The target was a DUF374 domain-containing protein from Anaerosporobacter, and the sequence used may represent just one domain of it. The site in question comprised a stretch of strand, the helices beside it and a few loop residues.

The target sequence: MVGDKIAGYWHGDSYSSQLLMRHMGRRHNKVTVLVTADRRGDYIERMLASYHGNVLRAHDGFGMKEVYREIIEYAKNEEGTFATSLDGPLGPYHEPKKLVFFLAEKAKKEMVFLQFNYSHCISMKNRWDQYKIPLPFTKITIRVNDLGMITKKNLKEYKNLLQEF

The starting binder, a nanobody of 123 residues: QVQLVESGGGLVQAGGSLRLSCAASGAGASKLSMTWFRQAPGKEREFVAAVSSSGVLTTYLPSVKGRFTISRDNAKNTVYLQMSSLKPEDTAVYYCGGLGKGLSKRSEDYEYWGQGTQVTVSS

Residues are numbered sequentially along each chain, not by an antibody scheme. All structures and effects on binding described here were computed, and none was measured in a laboratory. Each trial made one change to the best design so far, called the incumbent. The first incumbent was the starting nanobody, which could not be placed on the target with confidence.

The first trial put glutamate in place of Ser104 in the binder's CDR3, a residue with no reliable contacts. The resulting complex was predicted to hold together less tightly than the incumbent's. The variant's position was also uncertain, so the loss could not be traced to any interaction.

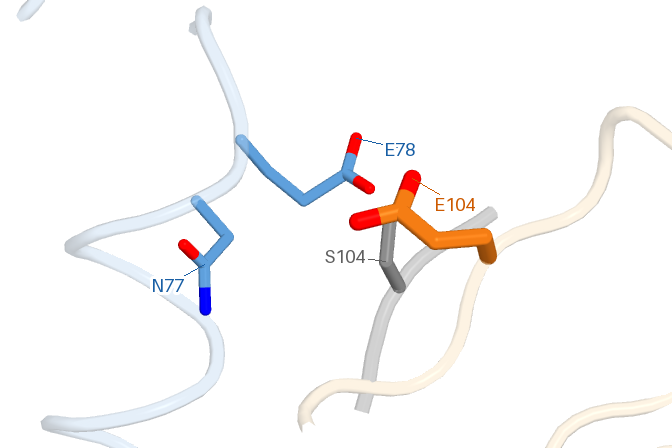
Glutamate in place of Ser104, with the old side chain gray, the new one orange and the target's Asn77 and Glu78 blue. Each close-up shows one of several predicted models, with close polar atoms joined by dashes; some don't hold up in repeat predictions, and the text doesn't count them.

Next came arginine in place of Leu99, another CDR3 residue without known partners. Predicted binding came out about level with the incumbent's. Exchanging a hydrophobic side chain for a positive one left the docking unresolved, and the starting design stayed.

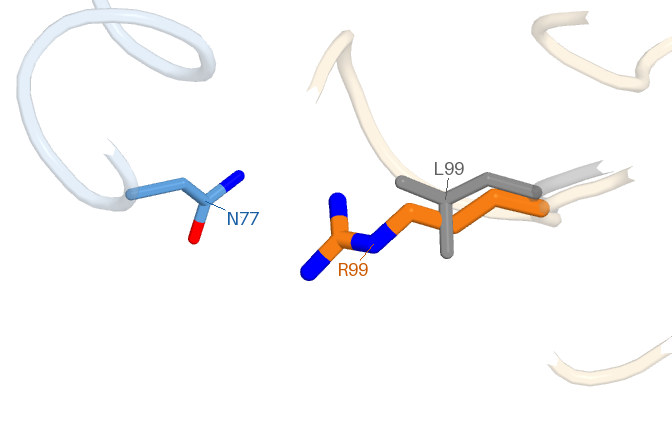
Arginine in place of Leu99, shown with the target's Asn77.

The third trial placed valine at the binder's Leu103, also in CDR3 and also without established contacts. Against the target, this made for a worse predicted binder. Valine is shorter and branches closer to the backbone, but no trustworthy complex showed whether either property mattered.

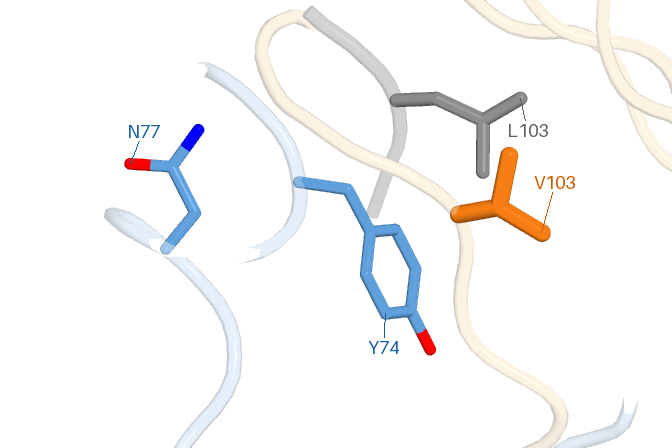
Valine in place of Leu103, shown with the target's Tyr74 and Asn77.

In the binder's CDR2, leucine was tried in place of Gly55, whose surroundings on the target were unknown. In essence, the change reduced computed binding. The binder still had no dependable placement, leaving the cause open.

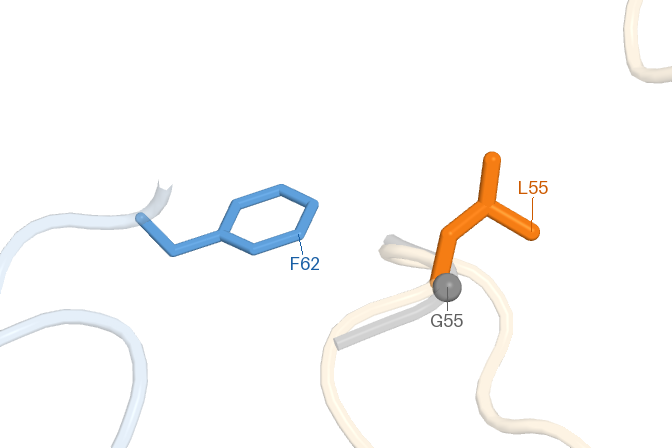
Leucine in place of Gly55, shown with the target's Phe62.

Aspartate was then put in place of the same glycine. The model suggested a lower affinity than the incumbent's, again without a credible pose. Since both a hydrophobic and a charged replacement had lost, the loop may have needed a backbone shape that glycine adopts most easily.

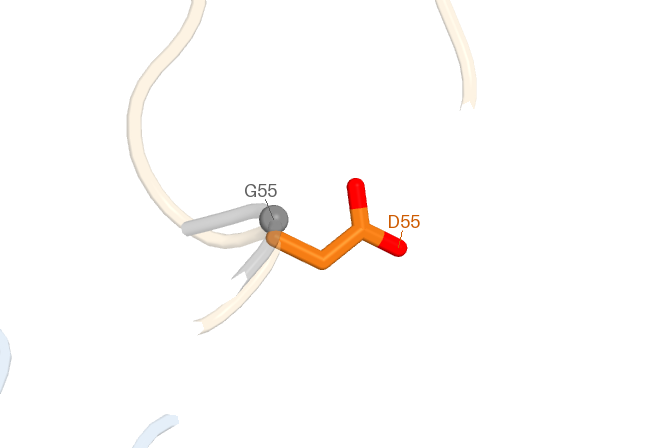
Aspartate in place of Gly55, with no target residue near enough to be drawn.

The sixth trial put asparagine in place of Ser52, a CDR2 residue with no assignable contacts. This variant was predicted to bind less tightly than the incumbent. Asparagine is polar like serine but larger, though the docking was too uncertain to blame its size.

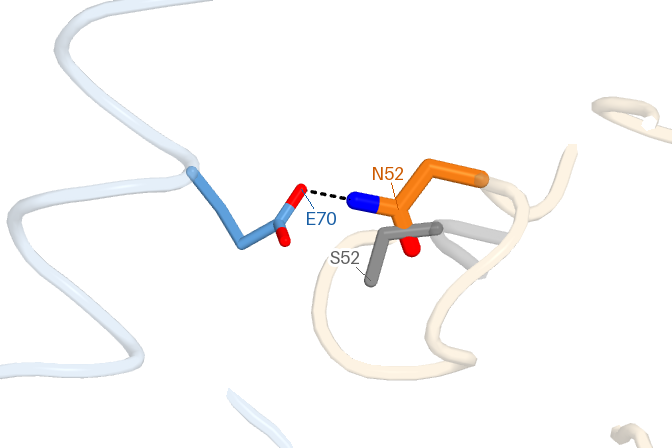
Asparagine in place of Ser52, shown with the target's Glu70.

Glutamate in place of the binder's Leu103 followed, the leucine's partners still being unknown. The computed result was a loss of binding relative to the incumbent. No contacts could be trusted, but together with the valine result it hinted that a full-length hydrophobic side chain suited this position.

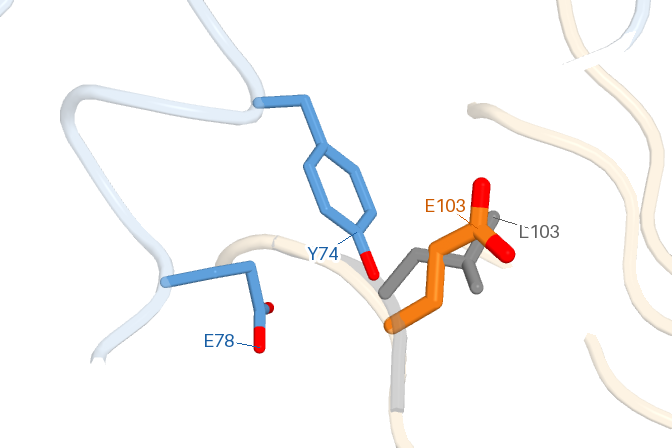
Glutamate in place of Leu103, with the old binder laid onto the new pose and the target's Tyr74 and Glu78 drawn.

Serine was next tried in place of Leu57, a CDR2 residue likewise without defined contacts. It made for a weaker binder in the prediction. The change removed hydrophobic surface, but an unsettled pose could not confirm that as the reason.

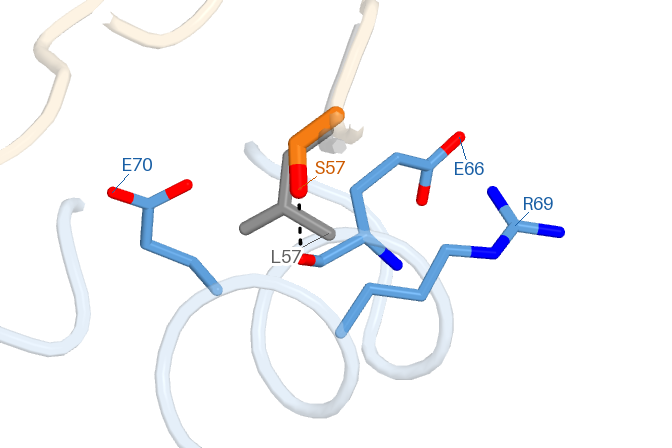
Serine in place of Leu57, with the old binder laid onto the new pose and the target's Glu66, Arg69 and Glu70 drawn.

The ninth trial put histidine in place of Lys105, a CDR3 residue with no dependable contacts. What this did was boost predicted binding by a large margin, and the variant became the incumbent. The nanobody now docked with confidence. His105 lay against the target's Asn54, Tyr74 and Glu78, hydrogen bonding to Tyr74 and, through its own backbone, to Glu78. A compact ring able to both pack and hydrogen bond probably suited this spot better than a long, flexible lysine.

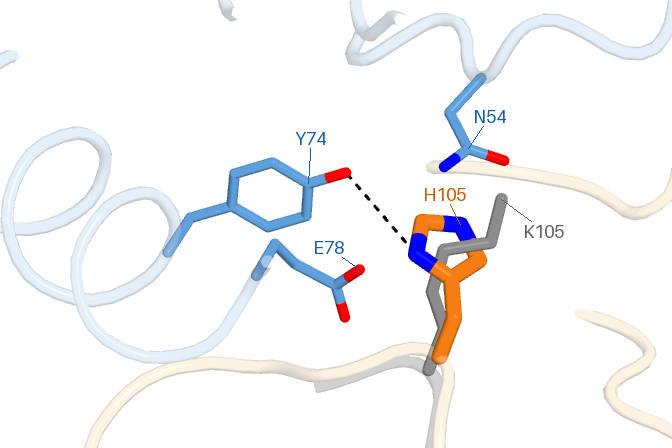
Histidine in place of Lys105, shown with the target's Asn54, Tyr74 and Glu78.

Methionine then went in place of the binder's Thr59. This CDR2 threonine had hydrogen bonded to the backbone of the target's Val55 and rested against Leu56. The model put affinity far lower than before. Methionine touched the target's Asn54, Leu56 and Tyr74, but had no hydroxyl for the bond. Elsewhere, binder Val56 lost contact with target Glu70, and binder Leu103 lost both Tyr74 and Asn77. The longer side chain apparently gave up an anchor and displaced its neighbours.

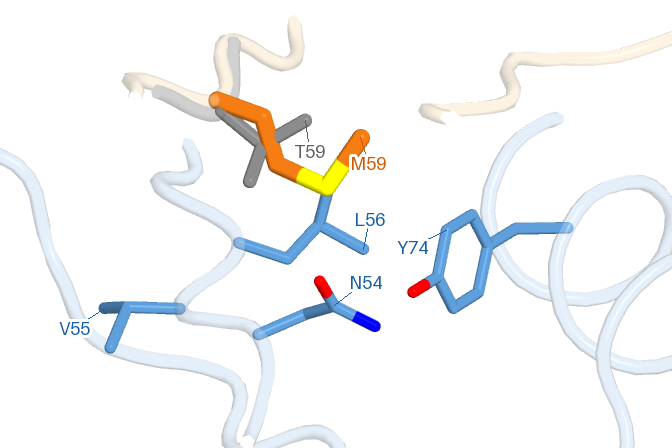
Methionine in place of Thr59, shown with the target's Asn54, Val55, Leu56 and Tyr74.

The eleventh trial put glycine in place of the binder's Ser54, which had hydrogen bonded to the target's Glu70 through both side chain and backbone. The complex was predicted to be about as tight as the incumbent's, and the serine stayed. Glycine only grazed the target's Phe62. The binder's Ser52 and Ser53 also lost their bonds to Glu70, and its Pro62 left the target's Ala49, while His105 gained a hydrogen bond to target Asn54. Either that gain compensated, or the serine bonds were worth little, as is common where water competes for them.

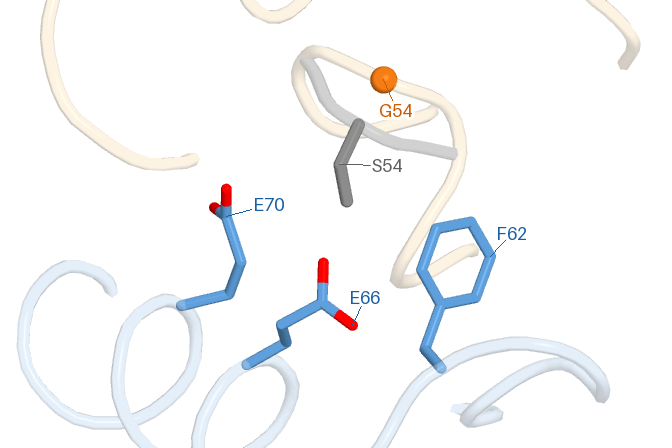
Glycine in place of Ser54, shown with the target's Phe62, Glu66 and Glu70.

Alanine was then tried in place of the binder's Ser53, another hydrogen bond partner of the target's Glu70. The prediction was a gain in binding over the incumbent, and the change was carried forward with His105. Alanine barely reached Glu70, so no new contact explained the gain. Perhaps the hydroxyl's bond had not repaid the cost of shedding its water.

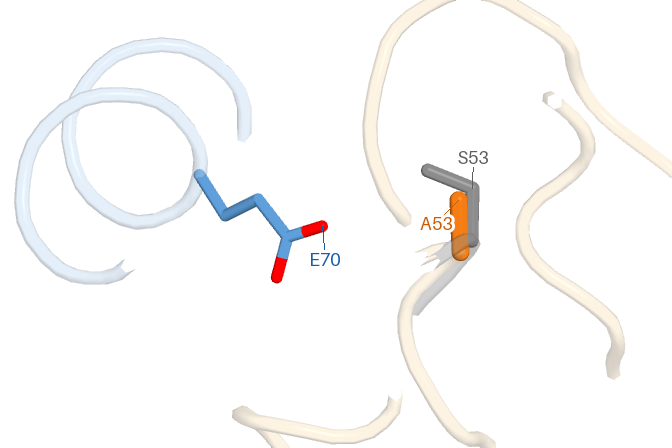
Alanine in place of Ser53, shown with the target's Glu70.

Back in CDR3, asparagine went in place of Gly102, which had only brushed the target's Glu73 and Asn77. This made for a far worse predicted binder, one that could no longer be positioned reliably. Asparagine may have fitted poorly against the helix or altered the loop, but no contacts were available to decide.

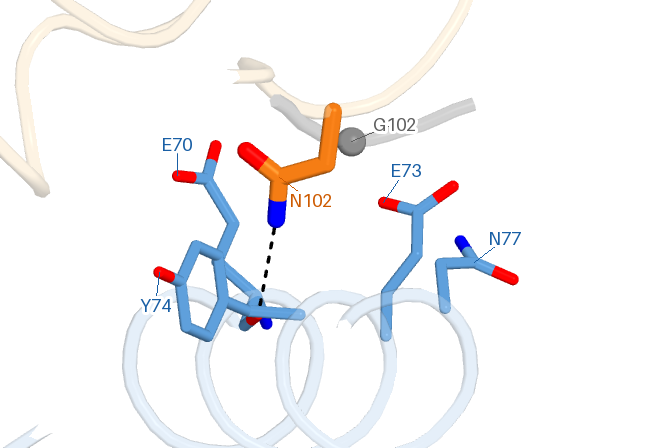
Asparagine in place of Gly102, shown with the target's Glu70, Glu73, Tyr74 and Asn77.

The fourteenth trial put glutamate in place of the binder's Leu57, which had nestled among the target's Leu56, Ala58, Glu70 and Ile71. The change cut computed binding sharply, and the pose became uncertain. A carboxylate would probably have been partly buried in a hydrophobic patch, next to the like charge of Glu70. The earlier loss with serine was also consistent with a need for hydrophobic bulk here.

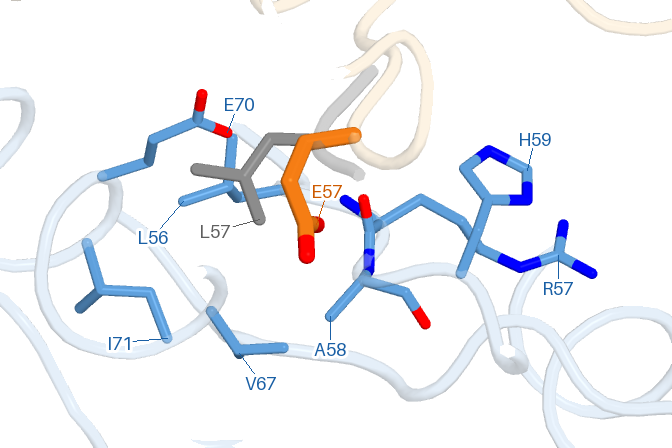
Glutamate in place of Leu57, with the variant laid onto the earlier design's pose and the target's Leu56, Ala58, Glu70 and Ile71 among the residues drawn.

Arginine was next put in place of the binder's Thr58. The threonine had shared a backbone hydrogen bond with the target's Arg57, and had both touched and hydrogen bonded to His59. The model suggested that affinity fell below the incumbent's. Arginine kept the backbone pairing and the packing but lost the bond to His59, while binder Val56 shifted from the target's Phe62 and Glu70 toward Ala58. The missing hydroxyl and the disturbed neighbour probably both contributed.

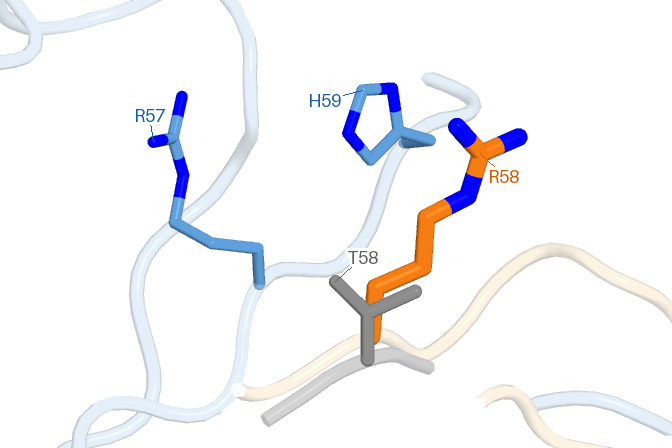
Arginine in place of Thr58, shown with the target's Arg57 and His59.

The sixteenth trial put alanine in place of the binder's Val56, which had paired backbone to backbone with the target's His59 and leaned on Phe62, Val67 and Glu70. The variant was predicted to bind more tightly and became the incumbent. Alanine kept the His59 bond and the Phe62 contact, gave up the other two, and binder Ser54 now reached the target's Glu66. The smaller side chain may have let CDR2 settle more comfortably against the helix.

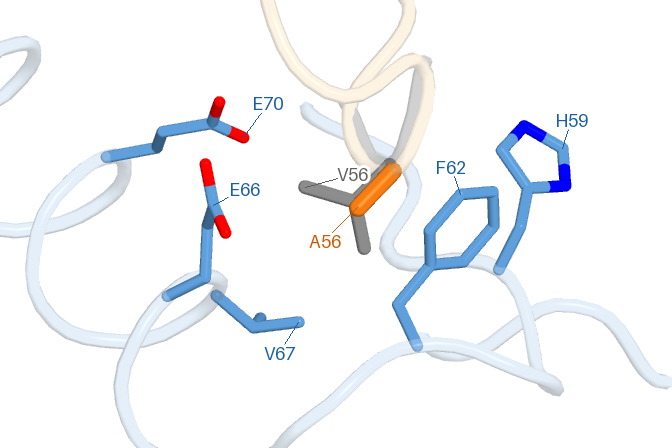
Alanine in place of Val56, shown with the target's His59, Phe62, Glu66, Val67 and Glu70.

Alanine was also tried in place of the binder's Ser54, which by then touched the target's Glu66 and still bonded to Glu70 through side chain and backbone. Computed binding was roughly at parity with the incumbent's, so the change was not kept. Alanine retained the backbone bond and packed against the target's Phe62 and Glu66. As with glycine, the hydroxyl appeared dispensable.

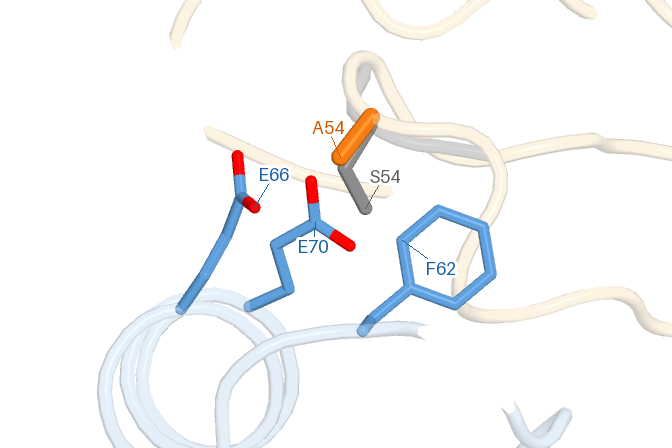
Alanine in place of Ser54, shown with the target's Phe62, Glu66 and Glu70.

Threonine then went in place of the binder's Gly102, whose backbone now hydrogen bonded to the target's Glu73. Against the target, this made for an essentially unchanged binder in the prediction, and the incumbent stood. Threonine packed against the target's Glu73 and Tyr74 and bonded to the Tyr74 backbone. However, the binder's Lys101 and Leu103 lost their backbone bonds to Asn77, and its Pro62 lost Ala49, so gains and losses may have cancelled. The position could evidently hold a side chain, which suggested that the asparagine result reflected more than simple lack of room.

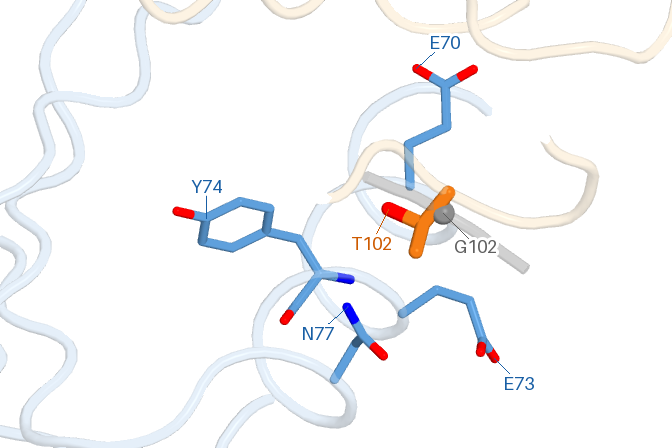
Threonine in place of Gly102, shown with the target's Glu70, Glu73, Tyr74 and Asn77.

The best design overall carried alanine in place of Ser53, alanine in place of Val56 and histidine in place of Lys105. It had a confidently modelled interface and was predicted to bind far better than the start.

Its sequence: QVQLVESGGGLVQAGGSLRLSCAASGAGASKLSMTWFRQAPGKEREFVAAVSASGALTTYLPSVKGRFTISRDNAKNTVYLQMSSLKPEDTAVYYCGGLGKGLSHRSEDYEYWGQGTQVTVSS

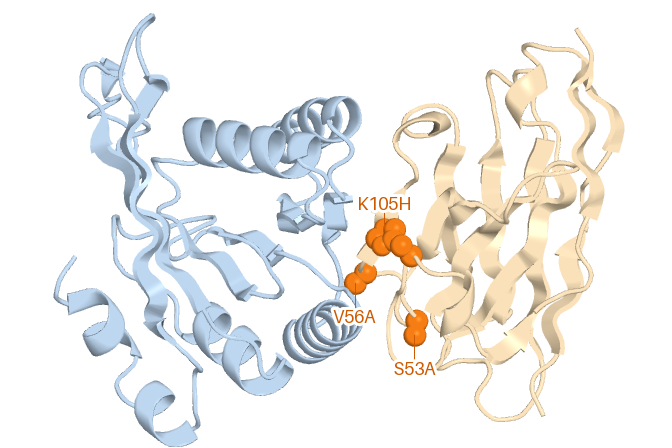
The whole final complex, with the target pale blue, the binder pale orange and the side chains that differ from the start as orange spheres.

For this target, the predictions favored a CDR2 running alongside the strand, with binder residues 56 and 58 pairing through their backbones with the target's His59 and Arg57. They favored leucine at binder position 57 for the patch formed by the target's Leu56, Ala58 and Ile71, flanked by a small alanine at 56 and by threonines at 58 and 59, whose hydroxyls reached His59 and the Val55 backbone. Near the target's Glu70, small residues served: serine at 52, alanine at 53, serine, alanine or glycine at 54, and glycine at 55.

In CDR3, the predictions most clearly favored histidine at 105, packed among the target's Asn54, Tyr74 and Glu78. They also preferred leucine at 103, against Tyr74, and glycine or threonine at 102, with the final loop's backbone bonding to Glu73 and Asn77. The binder's framework added Pro62 against the target's Ala49 and a salt bridge from Lys65 to Glu45, although that lysine also lay near the target's positive Arg57 and neither position was varied.

The changes to avoid, on these predictions, were polar or charged residues at binder position 57, long side chains at 58 and 59, and asparagine at 102. The evidence against the replacements tried at 52, 55, 103 and 104 was weaker, because it came from designs that had no settled pose.